# Fitting a nanobody to a VOC domain-containing protein

How does a binder grip a surface made largely of loops, where glycines, prolines and nonpolar side chains offer little polar chemistry beyond the backbone? This site on a VOC domain-containing protein posed that problem for a nanobody. All structures and binding effects described here were computed by a prediction model, not measured.

Target sequence: MFAPKGSFSSFSVDDVARAREFYGQTLGLAVSDGAMGTLELSMPEGHRIFVYPKDNHEPATFTVLNLVVDDVEAAVDELNAAGVQTKIYDDPNLPTDEKGIARGMGPDIAWFKDPAGNVISVINPGSAAP

Starting nanobody: EVQLVESGGGLVQPGGSLTLSCAASGFTFSNYSMAWYRQAPGKKRELVAGIYTDGRTKYMDSVKGRFTISRDNAKNSVYLQMNSLRAEDTAVYYCARPPRYYPLPGGSEYSWGQGTLVTVSS

This is the structural model for those sequences.
Amino acid sequence: MFAPKGSFSSFSVDDVARAREFYGQTLGLAVSDGAMGTLELSMPEGHRIFVYPKDNHEPATFTVLNLVVDDVEAAVDELNAAGVQTKIYDDPNLPTDEKGIARGMGPDIAWFKDPAGNVISVINPGSAAP
Amino acid sequence: EVQLVESGGGLVQPGGSLTLSCAASGFTFSNYSMAWYRQAPGKKRELVAGIYTDGRTKYMDSVKGRFTISRDNAKNSVYLQMNSLRAEDTAVYYCARPPRYYPLPGGSEYSWGQGTLVTVSS
């Protein structure tokens, strides 16, 4: 029987030192050095994320990390105040407001990029229900 | 190929009524939420009303009590009954199939109709 004992997430960047500054200082997340030159992000509920250096890093076009918040607009305001742009899509086929927040049939969500071009969201899963 | 075809737009006086219809094809209609969006000149496309697979509905504040969304899964159709129309309701109205899951970056998970123009004017 397949029975894993746990899990963690990972994604790559092109410059771990720049990622450390972004996730630790700019975003204010709990950051520590991981094994073999990785960066560990620790979430309040204990979920662990490892960010590793990759010489040929190419960012995906999909979200690699969804950050759960209670109030997406408040989170977006704090991100913008810290210099993180959340209005990164200007496509009528993806309706977002002037702050980049998508409000529709699903949860409120907004996106931003880390310095390596990885797409990250802030999302309130509880905002999906009527 | 997903197709959404709107109809029922036109010119109407303030206080009047219109019914918009959207015929859907190319997917299992009953498995998706459906929505109406609108876009006035110079404004961003905004959600007007939505209907979930279980029949629950959602409305923007300015249309609550005046607009009613409904769906007919047997006809693969979604409708928007618009009553007590105001000049501010003037827009191109789009039928949409929103993403089945959380909205994803890049916007490619929505399907859109061509739009139908509603003009509310004397």

Numbering runs sequentially along each chain, without an antibody scheme. Each round altered the template, meaning the best design so far.

## Round 1

The binder's swaps were N to S at position 31, Y to L at position 52 and Y to W at position 102. N31 had no stable contact. Y52, in CDR2, lay against target M105 and hydrogen-bonded to the backbone of M105 and A128, while Y102, in CDR3, touched target P107 and I123.

The predicted outcome was a large loss of binding, and the template stayed. The variant could not be placed reliably, so no contacts explained the loss.

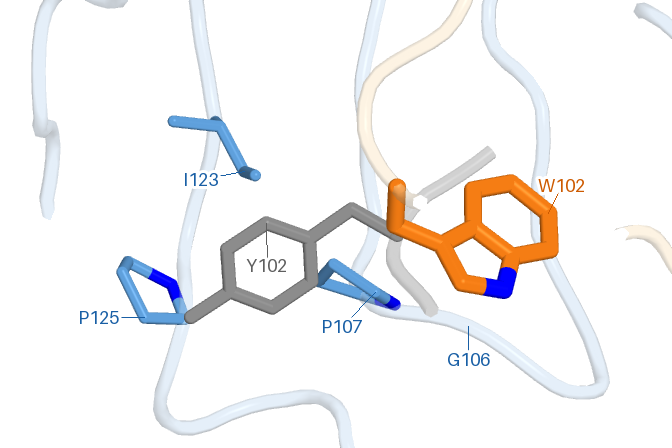
Y to W at position 102, with the old side chain gray, the new one orange, and target G106, P107, I123 and P125 blue. Only one of the repeated predictions is pictured each time, with dashes for its possible hydrogen bonds; the text follows the consensus of the predictions, so the two can differ.

## Round 2

This round combined Y to I at position 52, R to W at position 56 and P to Q at position 105. Y52 held target M105, R56 touched target P130, and binder P105 sat among target F62, Y89, W111 and V119.

The set was judged likely to be very detrimental to binding and was dropped. No dependable pose emerged. Polar glutamine may have suited that hydrophobic cluster poorly, but its effect was not isolated.

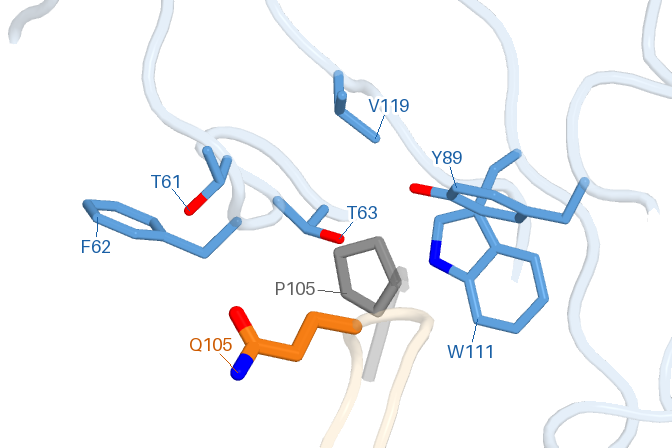
P to Q at position 105, near target F62, Y89, W111 and V119.

## Round 3

CDR3 received L to A at position 104 and Y to W at position 110. L104 grazed target L94 and W111, and Y110 rested on target P95.

According to the prediction, the pair made the binder far better at holding the target, and this became the template. W110 covered target L94 as well as P95, while A104 made only light contact. Binder L47 and Y102 gained contact with target M105 as A35 and P98 lost it, and binder K44 lost its salt bridge to target D90. The broader ring plausibly buried more nonpolar surface, and alanine may have let the loop settle.

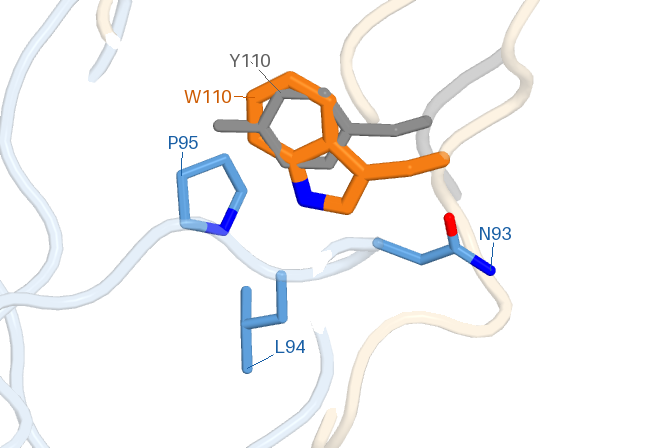
Y to W at position 110, beside target N93, L94 and P95.

## Round 4

Next came R to Q at position 56, Y to S at position 101 and P to T at position 103. R56 touched target P130, and Y101 brushed target N66. P103 lay against target N66 and I109, with backbone hydrogen bonds to target T63 and W111.

Binding was expected to be stronger than the template's, and all three swaps were kept. Q56 and T103 preserved the earlier contacts, S101 had no stable partner, and binder P105 gained packing against target W111 and V119. CDR3 may have seated better, though no single swap could be credited.

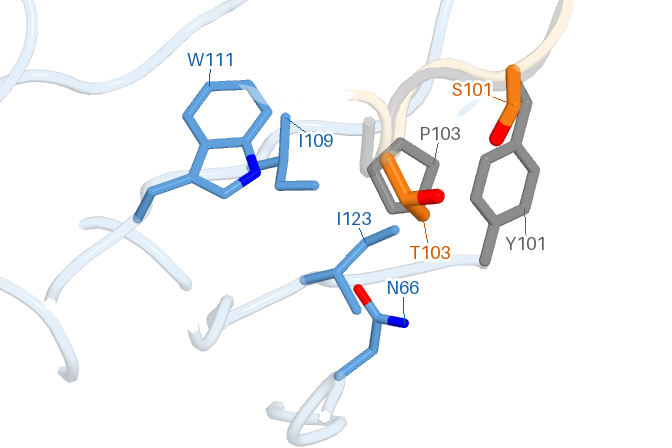
P to T at position 103 and Y to S at position 101, with target N66, I109, W111 and I123.

## Round 5

In CDR1, S to D at position 33 replaced a serine that scarcely reached target M105.

Modelled binding improved, and D33 joined the template. It packed against target M105, while binder W110 lost contact with target P95. No salt bridge appeared, so the gain may have reflected fit more than charge.

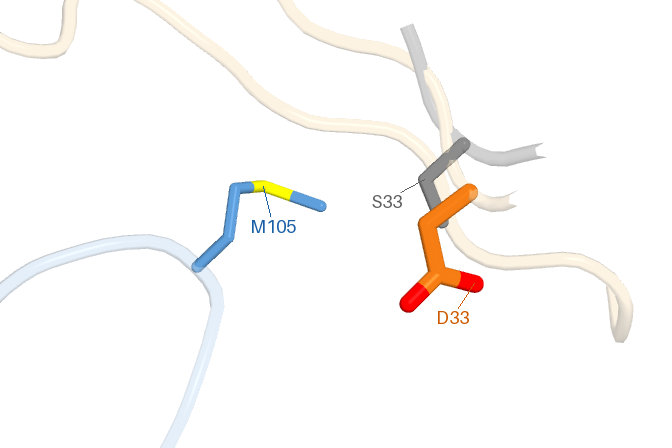
S to D at position 33, beside target M105.

## Round 6

A to L at position 104 restored the starting residue where alanine had skimmed target W111.

The computed outcome was a large loss of binding, so alanine stayed. Leucine also only skimmed W111, and binder K44 came near the like-charged target K87. The extra bulk may have disturbed the loop's seating without adding useful packing.

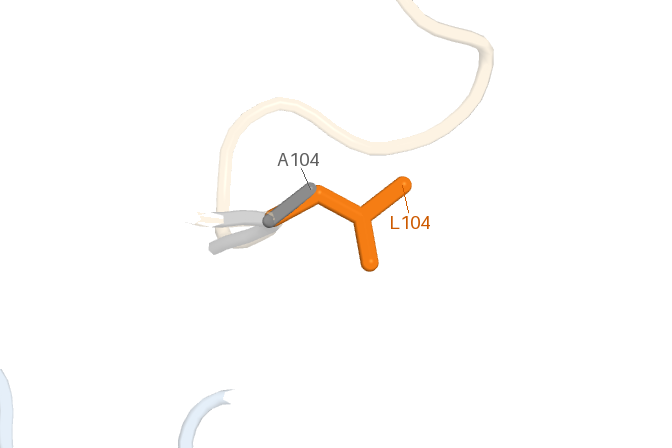
A to L at position 104, with no target residue near enough to draw.

## Round 7

A to L at position 35 enlarged a CDR1 side chain that, in this template, touched target M105.

The swap was predicted to be detrimental to binding and was not kept. L35 still met target M105, and binder K58 gained that contact, but D33 lost it. Leucine perhaps crowded the space around the methionine.

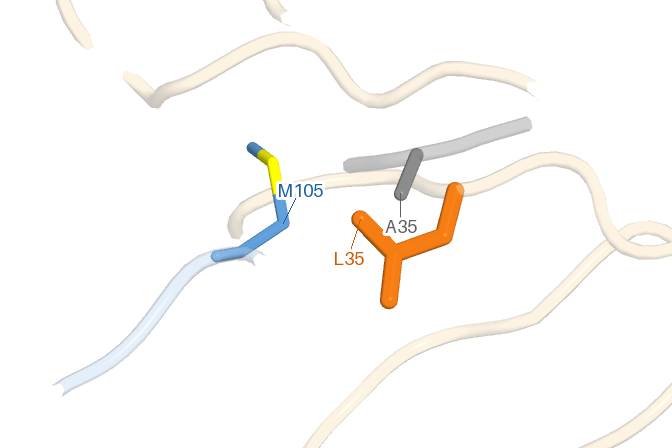
A to L at position 35, beside target M105.

## Round 8

The CDR3 swaps were Y to F at position 102, T to P at position 103 and S to G at position 108. Y102 lay along target M105, G106 and P107. T103 touched target N66 and I109 and made backbone hydrogen bonds to T63 and W111. S108 had no stable contact.

In the prediction, the binder became far worse at holding the target, and the template stood. F102 moved to target N66 and I123, P103 lacked the hydrogen bonds, and binder P105 lost target F62. The loop apparently shifted, but proline had made those bonds before round 4, so it alone was an incomplete explanation.

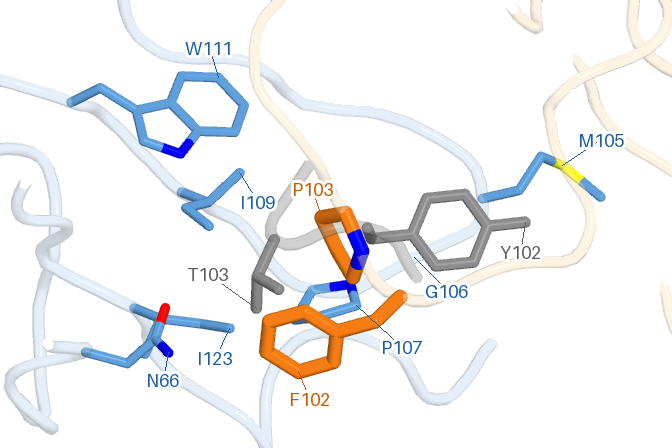
T to P at position 103 and Y to F at position 102, with target N66, M105, P107, I109 and I123.

## Round 9

This variant carried Y to T at position 52, T to V at position 103 and A to H at position 104. Y52 packed against and hydrogen-bonded to target M105, T103 bonded to target T63 and W111, and A104 grazed W111.

Expected binding was much weaker than the template's, and nothing was retained. V103 preserved threonine's contacts, but T52 lost hold of the target and H104 made only glancing contacts. Positions 52 and 104 were therefore the likelier causes.

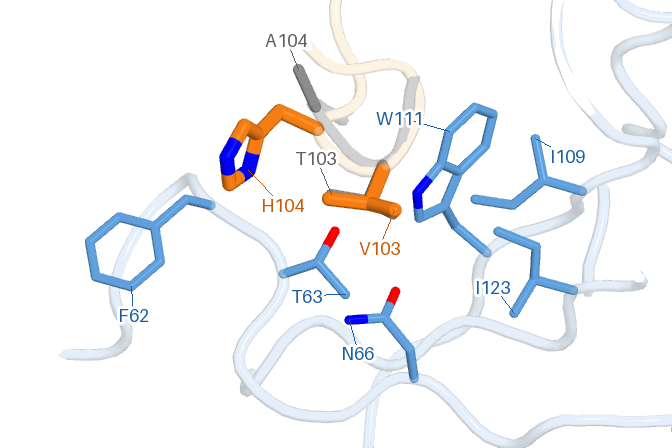
T to V at position 103 and A to H at position 104, with target F62, T63, N66, I109 and W111.

## Round 10

Here the swaps were Y to L at position 52, A to L at position 104 and S to Y at position 108. Y52 held target M105, A104 brushed target W111, and S108 had no regular partner.

Predicted binding deteriorated sharply, leaving the template in place. L52 lost the hydrogen bond and hardly reached M105, L104 touched only lightly, and Y108 found no partner. Round 6 suggested that L104 could account for much of the loss.

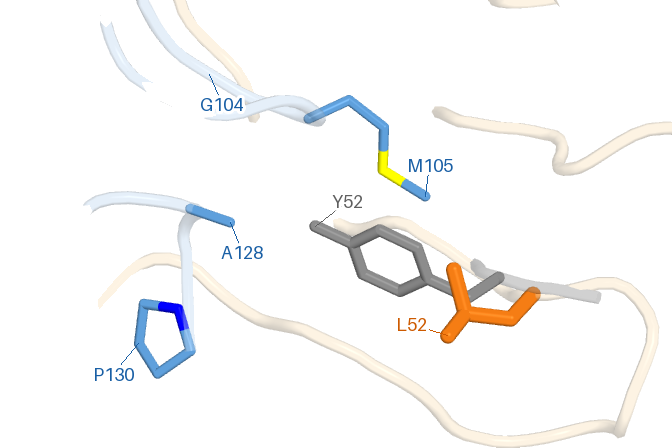
Y to L at position 52, with target G104, M105, A128 and P130.

## Round 11

W to Y at position 110 restored the starting residue where tryptophan rested on target L94.

The modelled outcome was a loss of binding, so tryptophan stayed. Tyrosine still met L94, and binder K44 approached target K87. The smaller ring probably covered less surface. Together with round 6, this suggested that both round 3 swaps mattered.

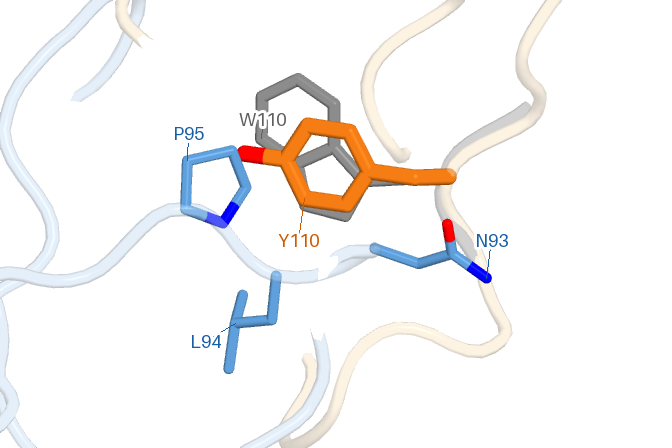
W to Y at position 110, beside target N93, L94 and P95.

## Round 12

A to M at position 35 was paired with Q to W at position 56. The old residues touched target M105 and P130, respectively.

The pair was judged likely to harm binding and was discarded. Both contacts persisted and binder W110 regained target P95, so the contacts did not explain the result. Crowding at position 35 would fit round 7.

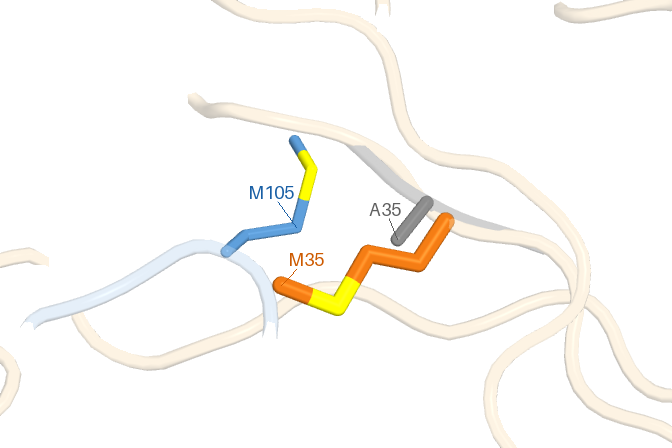
A to M at position 35, beside target M105.

## Round 13

Y to A at position 52 and W to S at position 110 replaced the rings lying on target M105 and L94.

By the prediction, this binder was far worse at holding the target, and the template remained. A52 only grazed M105, and S110 only grazed target N93. Presumably the short side chains could not replace the aromatic packing or tyrosine's hydrogen bond.

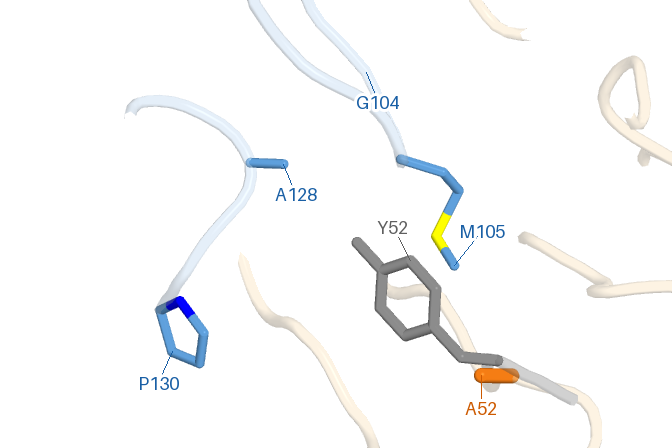
Y to A at position 52, with target G104, M105, A128 and P130.

## Round 14

A to P at position 104 changed the alanine that lightly touched target W111.

Binding was expected to be far weaker than the template's, so alanine was retained. Proline brushed target T63 and W111, which explained little. Its ring may have restricted the backbone or crowded the loop.

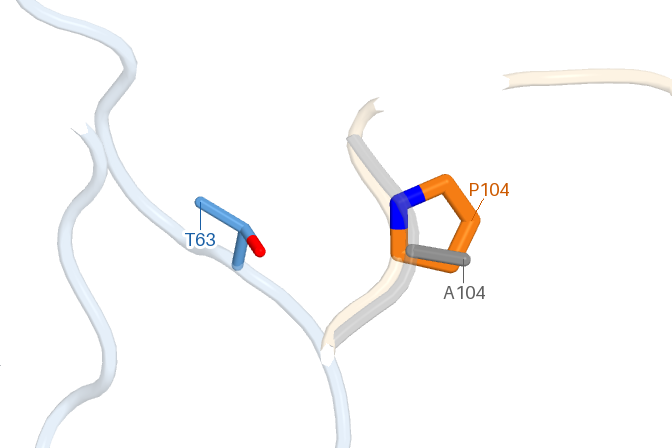
A to P at position 104, near target T63.

## Round 15

The swaps were D to G at position 33, I to L at position 51 and Y to G at position 52. D33 and Y52 packed against target M105, Y52 also bonded to its backbone, and I51 just reached it.

Computed binding deteriorated greatly, and the swaps were dropped. None of the new residues held a stable contact, and binder P105 lost target W111. The glycines probably removed the methionine's surroundings and loosened both loops.

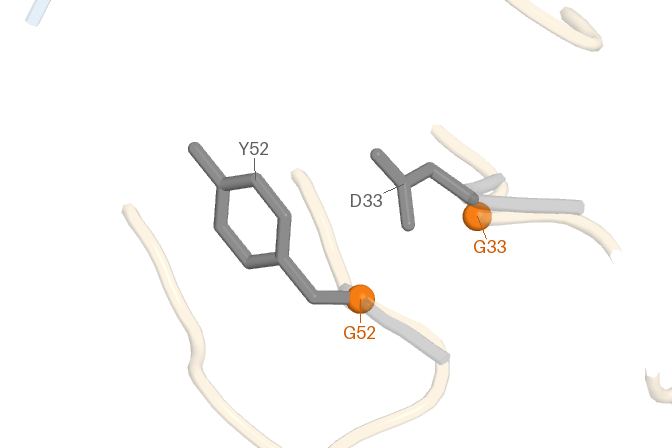
Y to G at position 52 and D to G at position 33, with the old binder laid onto the new pose and no target residue near enough to draw.

## What the target wants from a binder

The best design was the round 5 template, predicted to bind far better than the start, with a confidently modelled interface. Its new residues were D33, Q56, S101, T103, A104 and W110.

Final sequence: EVQLVESGGGLVQPGGSLTLSCAASGFTFSNYDMAWYRQAPGKKRELVAGIYTDGQTKYMDSVKGRFTISRDNAKNSVYLQMNSLRAEDTAVYYCARPPRSYTAPGGSEWSWGQGTLVTVSS

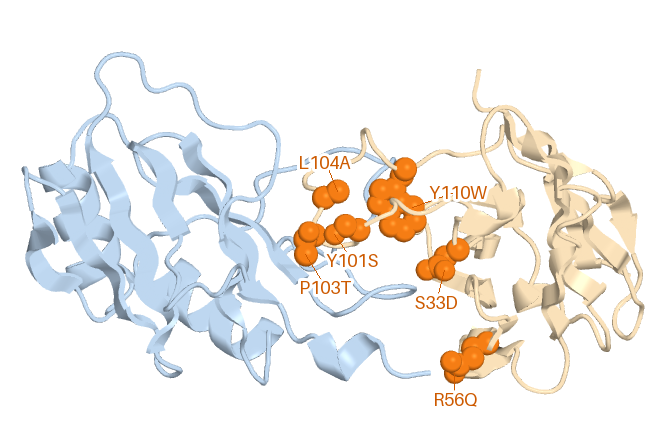
The final complex, with the target pale blue, the binder pale orange and side chains that differ from the start as orange spheres.

The predictions favored surrounding target M105 with binder Y52, Y102, D33, L47 and a small A35. Tyrosine at position 52 supplied both a ring and a hydrogen bond to the target backbone. Every variant replacing it fared far worse, although each also carried other swaps.

In CDR3, the favored design used T103 for backbone hydrogen bonds, P105 for nonpolar packing in the target's aromatic cluster, and a broad W110 ring on target L94. Framework K58 and W112 added hydrogen bonds to the backbone of target G104 and N93.

The predictions argued against enlarging position 35, stripping the interface rings, or placing bulk or proline at binder position 104, where alanine was favored even though it hardly touched the target.